User: The target is a quercetin dioxygenase-like cupin family protein from Dermacoccaceae, possibly just one domain of it.

Target sequence: MKTVRLDDVYPDERERAGESKVGRSALTLKGGGGQTLGQVLLTMNAGSQLADHNNPGEATLLVLSGEVTLGWADGSARLKAGEYTVIPQTKHRLDAHADSVVLLSVARTG

Starting nanobody: DVQLQASGGGSVQAGGSLRLSCVASQNLDSFKNMGWYRQVPGSQRERVALIAKDFPVYAGSVEGRFTISRDNAKNSIYLQMNNLKPEDSAVYYCRAQASRGYWGQGTQVTVSS

Predicted complex (target, then binder):
Amino acid sequence: MKTVRLDDVYPDERERAGESKVGRSALTLKGGGGQTLGQVLLTMNAGSQLADHNNPGEATLLVLSGEVTLGWADGSARLKAGEYTVIPQTKHRLDAHADSVVLLSVARTG
Amino acid sequence: DVQLQASGGGSVQAGGSLRLSCVASQNLDSFKNMGWYRQVPGSQRERVALIAKDFPVYAGSVEGRFTISRDNAKNSIYLQMNNLKPEDSAVYYCRAQASRGYWGQGTQVTVSS
Repeated sequence: MKTVRLDDVYPDERERAGESKVGRSALTLKGGGGQTLGQVLLTMNAGSQLADHNNPGEATLLVLSGEVTLGWADGSARLKAGEYTVIPQTKHRLDAHADSVVLLSVARTG
Repeated sequence: DVQLQASGGGSVQAGGSLRLSCVASQNLDSFKNMGWYRQVPGSQRERVALIAKDFPVYAGSVEGRFTISRDNAKNSIYLQMNNLKPEDSAVYYCRAQASRGYWGQGTQVTVSS
């Protein structure tokens, strides 16, 4: 069994996000071909966004630091560090209001 | 001041293997993480693998073929590269994250068809 403190990777992910043209970086904690559970640590600079998209199954969002808005056609939810939600199974977007780190989890349906 | 010495690059035919080594000037537990990056001319450096404590993370393009490891007794990390492809040709750099990121000198990997 292998363990990691997520804040041990925050400085590297923050640097990568700062070098990115889209102002964010992603680190896959779990996933890959053939796996049903995907978990990605997403680091976002203030003002950056993840444009509208759909997930291939059930998804959740946990905010580890910062503040984001999860938006979809019929609504939105603003979340701060420590806050969690189930992501609607519809096209959605994510906007960072501050430098943020979130955990995205997706369970592929099938 | 952190010093990192990378070695083990070379030329191989596609399908071959190489093992990269990176020796740090201090104990590896003093770093939050270490990793391997690679760069081809005209492109940005990309992360190939990272290890935090004993937890490895890989770029999708190398998953299943490359293995990052560490040996605290030798202050070293390694990258075992198997089933090498021409697109793996690059200069490979090791990196250690402490209060800031520190980079080693590059080592060239060339994979011919």

Where is the site?

Advisor: It spans the target's N-terminal loop, a helical stretch bearing the acidic D8, D12, E13 and E15, and a strand containing L27 and L29. Numbering is sequential along each chain, with no antibody scheme. All structures and binding effects here are computed predictions, not measurements.

User: The first round changes the binder with D54M and R95Y. D54 in CDR2 rests against target K2, and R95 in CDR3 forms salt bridges with target D12 and E15. What is the net effect?

Advisor: A predicted loss in binding, with no reliable placement on the target. Removing a positive charge beside acidic residues is a plausible cause, though either change could contribute. The starting design remains the baseline.

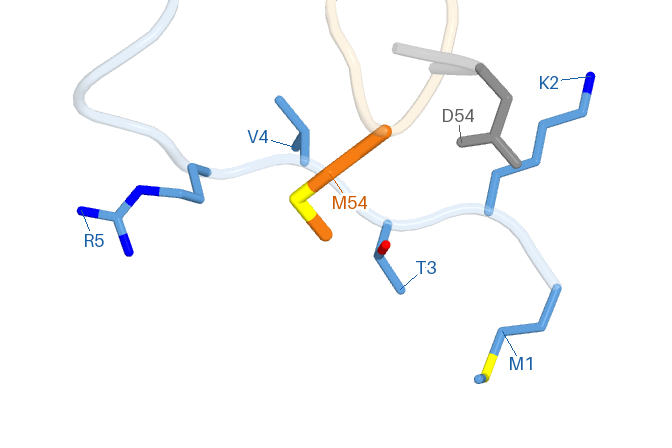
D54M is overlaid on the earlier pose near target M1 to R5, with the old side chain gray, the new one orange and the target blue. The close-ups each come from a single predicted structure, whose polar contacts are dashed; the text counts only contacts that most of the models share.

User: Next are N33G and D54L. N33 in CDR1 hydrogen-bonds to the backbone of target D8, and D54 lies against target K2. How does this compare?

Advisor: It is predicted to bind worse than the baseline, and its position is uncertain. Neither new residue has a side chain that can hydrogen-bond, which may matter beside exposed target backbone.

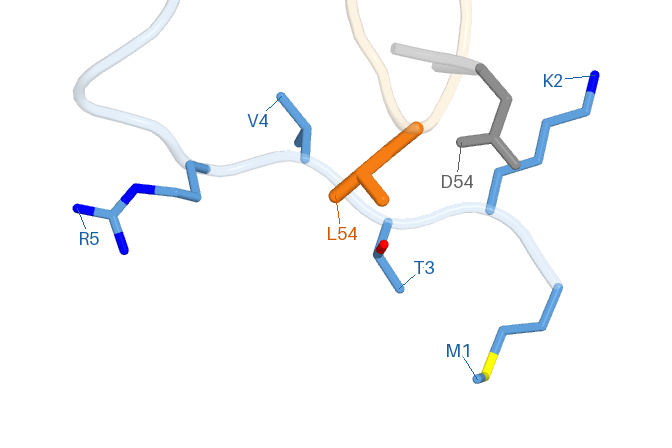
D54L is overlaid on the earlier pose beside target M1 to R5.

User: Would ordering L50Y with F55M give me a better binder? In CDR2, L50 touches target D12, and F55 covers target K2, T3 and V4.

Advisor: No, a worse one is expected, with no dependable pose. Tyrosine may crowd the helix, or flexible methionine may cover the loop less well than a flat ring.

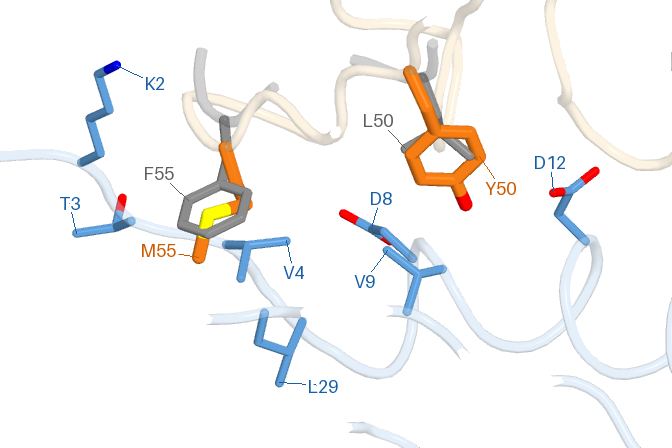
L50Y and F55M are shown with target residues including K2, V4, D12 and L29.

User: What does R95Q do alone, replacing the arginine that pairs with target D12 and E15?

Advisor: It gives a net loss in predicted binding and no settled pose. Glutamine is polar but shorter and neutral, so this acidic patch probably favors arginine's charge and reach.

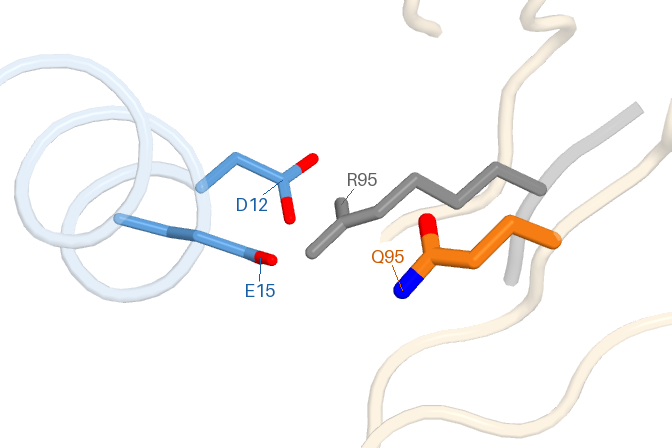
R95Q is shown with target D12 and E15.

User: How does the binder fare after D54N and A98G? D54 touches target K2, while A98 in CDR3 makes no lasting contact.

Advisor: It is predicted to bind better and becomes the baseline. N54 stays against target K2 and adds hydrogen bonds to the backbone of target M1 and T3. Unlike aspartate, an amide can donate hydrogen bonds as well as accept them, which may suit this loop. G98 makes no lasting contact either, but could affect CDR3's shape, so the credit cannot be divided.

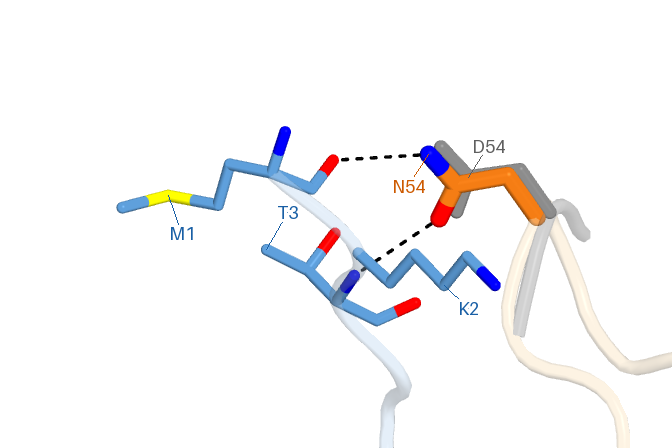
D54N is shown with target M1, K2 and T3.

User: Would K32L with N54G be worth ordering? K32 in CDR1 touches target P11 and forms a salt bridge with target D8, and N54 has those backbone bonds.

Advisor: No, it is expected to be a much worse binder, with no reliable pose. Losing both the charge pair and the amide probably loosens separate parts of the interface.

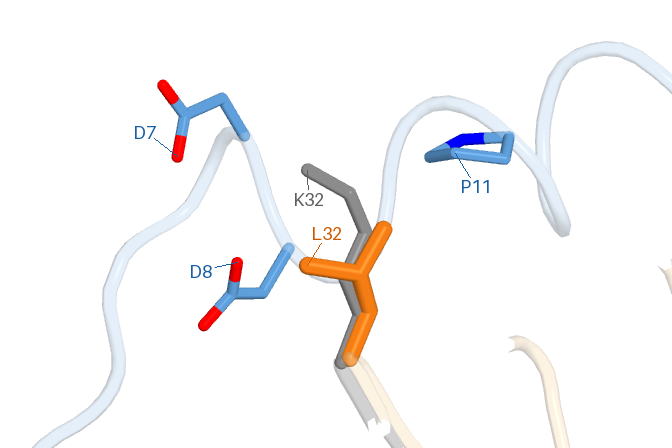
K32L is overlaid on the earlier pose near target D7, D8 and P11.

User: What is the net effect of N33G with A52D? N33 bonds to target D8's backbone, and A52 in CDR2 grazes target T3, V4 and V9.

Advisor: A large predicted loss, leaving the placement unresolved. Aspartate may be a costly charge to bury beside valines, and glycine may make CDR1 too flexible.

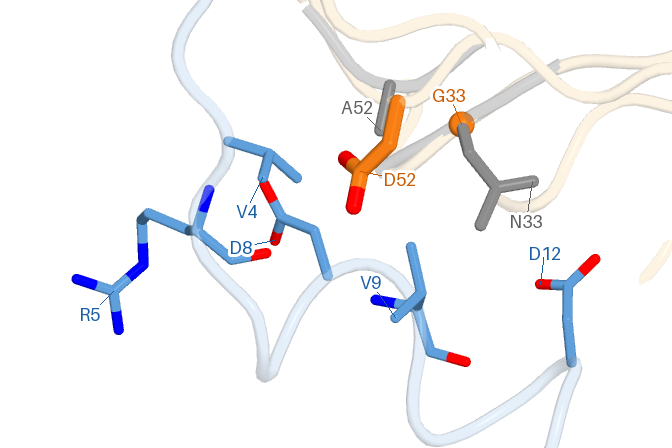
A52D and N33G are overlaid on the earlier pose near target V4, D8, V9 and D12.

User: How does K53A with V57S compare? In CDR2, K53 hydrogen-bonds to target T3, and V57 leans on target L27.

Advisor: It is modelled to bind far worse, without a trustworthy pose. Alanine cannot make that side-chain bond, and serine offers leucine little hydrophobic surface, so either could explain it.

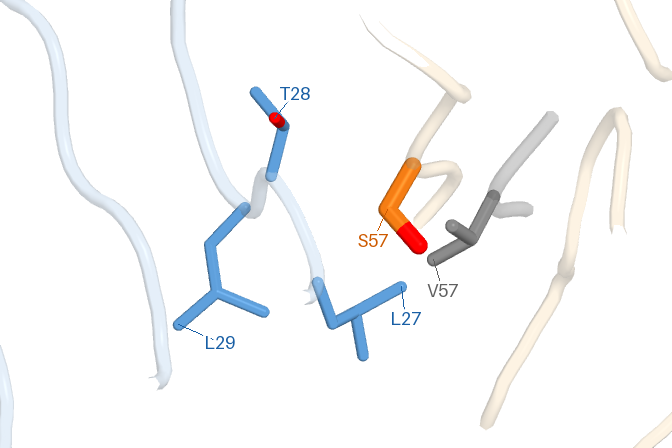
V57S is shown with target L27, T28 and L29.

User: Would N33L with P56R improve on what I have? N33 bonds to target D8's backbone, and P56 in CDR2 sits against target K2.

Advisor: No, the prediction is a far worse binder with no clear position. Leucine puts a nonpolar group beside acidic residues, while arginine removes proline's rigidity and may repel target K2.

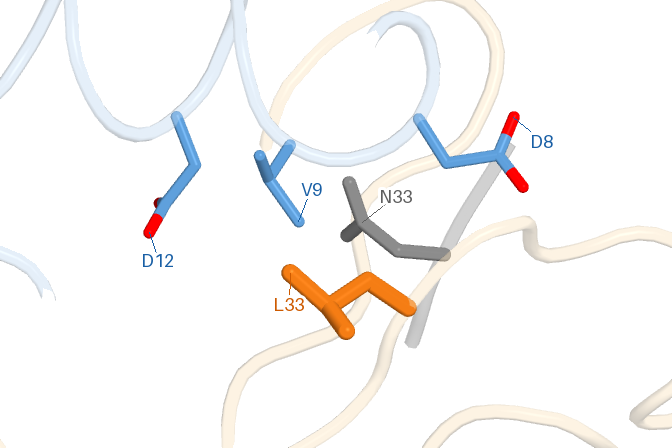
N33L is shown with target D8, V9 and D12.

User: What do N54F and P56V do together? Both original residues touch target K2, and N54 also bonds to the loop's backbone.

Advisor: They cause a large loss in computed binding, and no firm pose emerges. Phenylalanine cannot replace the amide's bonds, and valine may reshape CDR2.

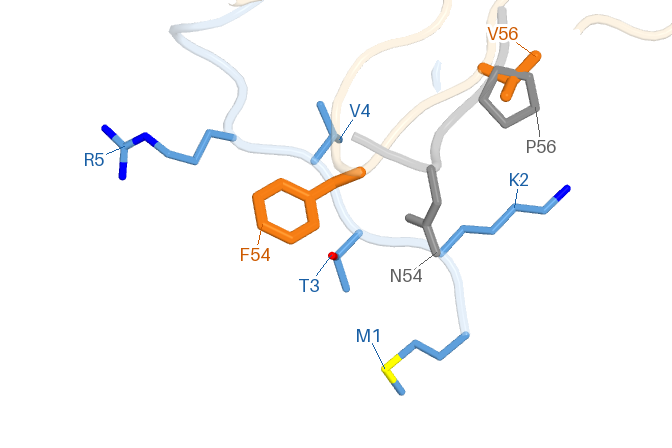
N54F and P56V are overlaid on the earlier pose beside target M1 to R5.

User: L50 rests against target D12. How does L50R alone compare with the baseline?

Advisor: It is predicted to bind much worse and cannot be placed reliably. Although the target is acidic here, binder R47 and R95 already pair with its D12. Together with the tyrosine variant, this suggests limited room for anything larger than leucine.

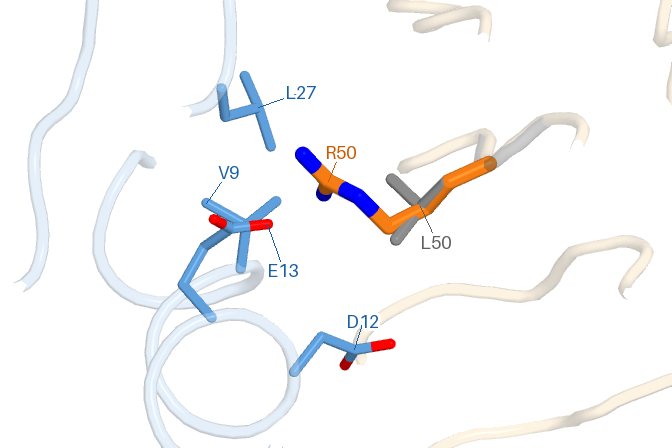
L50R is overlaid on the earlier pose near target V9, D12, E13 and L27.

User: Should I order N33K, replacing the asparagine that bonds to target D8's backbone?

Advisor: No, a much worse binder is expected, with an uncertain pose. Lysine may be too long to fit against the helix, despite its complementary charge.

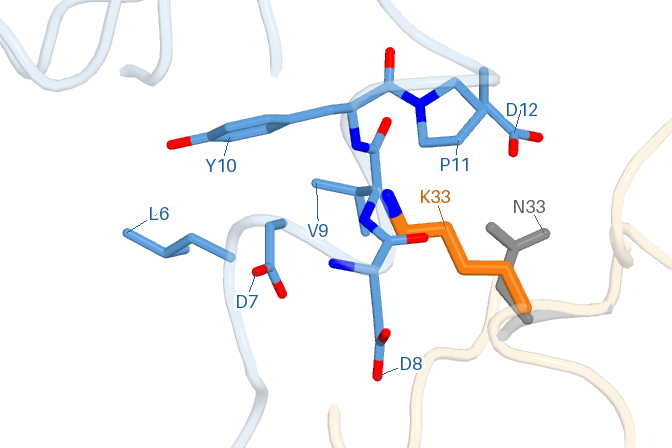
N33K is overlaid on the earlier pose beside target L6 to D12.

User: And the net effect of N33S, replacing that same hydrogen-bonding asparagine?

Advisor: A predicted gain, making this the baseline. S33 loses the backbone bond and only brushes target D8 and D12, so the contacts do not explain the improvement. A small polar residue may simply fit best: lysine and leucine are bulkier, and glycine, tried only alongside other changes, has no polar side chain.

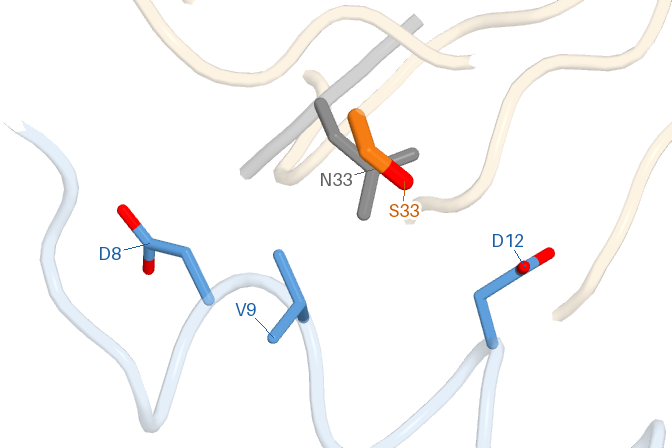
N33S is shown with target D8, V9 and D12.

User: K53 hydrogen-bonds to target T3. How does the binder compare after K53F?

Advisor: Its predicted binding is far worse, with no dependable placement. Phenylalanine, like alanine earlier, lacks a side-chain donor, suggesting this position needs lysine's polar tip.

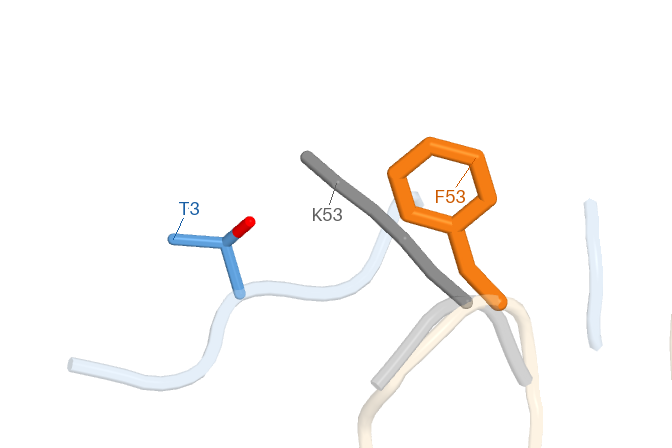
K53F is overlaid on the earlier pose beside target T3.

User: Would K32V with G101N be a better order? K32 pairs with target D8 and touches target P11, while G101 in CDR3 has no stable contact.

Advisor: No, it is modelled as a far worse binder without a settled pose. Valine loses lysine's charge and reach, as leucine does, but replacing the glycine could also distort CDR3.

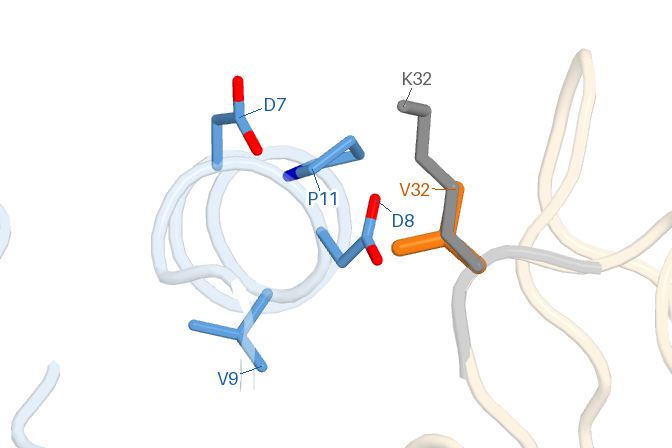
K32V is overlaid on the earlier pose near target D7, D8, V9 and P11.

User: What is the net effect of F55Y with Q97W? F55 lies against target K2, T3, V4 and L29, and Q97 in CDR3 touches target P11.

Advisor: A large predicted gain, and this becomes the baseline. Y55 still covers target K2, T3 and V4 and now hydrogen-bonds to target L29's backbone. W97 spreads across target P11, D12 and E15 and hydrogen-bonds to D12. Elsewhere, binder K53 settles against target T3, K32 loses its salt bridge to target D8 and its contact with P11, and R95 loses its bridge to target D12. Both new rings combine a broad surface with a hydrogen-bond donor, which likely outweighs those losses, though neither is tested alone.

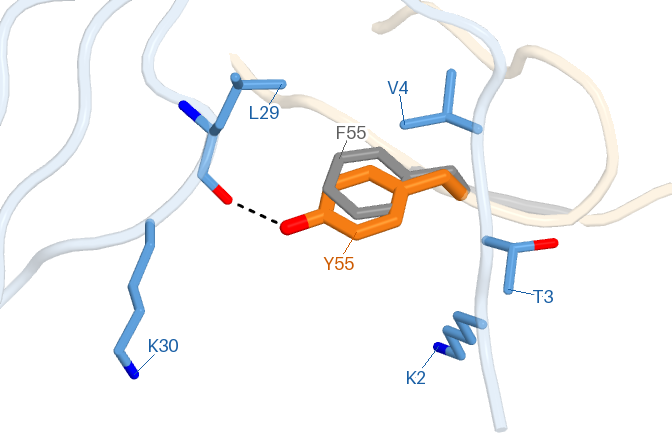
F55Y is shown with target K2, T3, V4, L29 and K30.

User: How does A52V with V57S compare? A52 lightly touches target T3, V4 and V9, and V57 rests on target L27.

Advisor: It is predicted to bind much worse, with no reliable pose. Valine may crowd position 52, and serine again removes hydrophobic surface beside target L27.

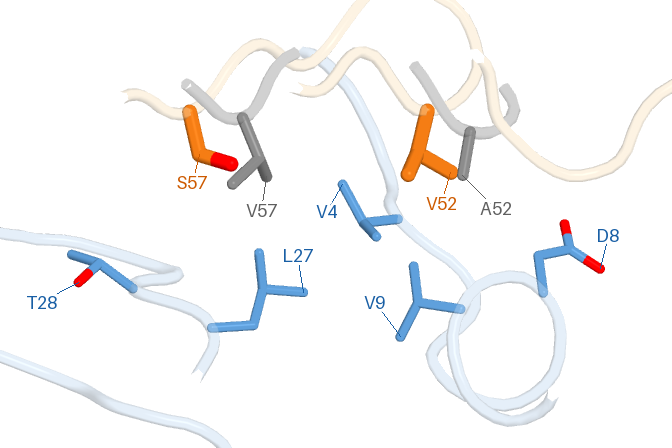
A52V and V57S are shown with target V4, D8, V9, L27 and T28.

User: Which design is best overall?

Advisor: The one carrying N33S, D54N, F55Y, Q97W and A98G. It has a confidently modelled interface and is predicted to bind far better than the start.

Final sequence: DVQLQASGGGSVQAGGSLRLSCVASQNLDSFKSMGWYRQVPGSQRERVALIAKNYPVYAGSVEGRFTISRDNAKNSIYLQMNNLKPEDSAVYYCRAWGSRGYWGQGTQVTVSS

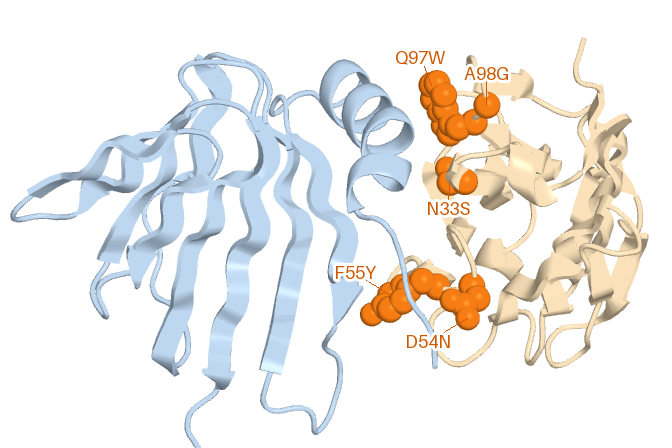
The final complex shows the target in pale blue and the binder in pale orange, with side chains that differ from the start as orange spheres.

User: So what does this target want from a binder?

Advisor: At the target's N-terminal loop, the predictions favor hydrogen bonding from binder K53 and N54, alongside P56 and an aromatic Y55 that also bonds to the neighboring strand. Hydrophobic V57 covers target L27.

Along the helix, they favor binder R95 pairing with target E15, a broad W97 over target P11 and D12, and a small polar S33. K32 stays against target D8. Framework Y37 bonds to target D12 and R47 pairs with target D12 and E13, although R47 sits near the like-charged target R16 and neither framework position is varied.

They disfavor neutralizing R95, replacing K53 with a nonpolar residue, and putting long positive side chains at binder positions 33 or 50 just because the target is acidic. Less certainly, since the evidence comes from paired changes, they argue against enlarging A52, making position 57 polar, or making positions 32 and 54 nonpolar.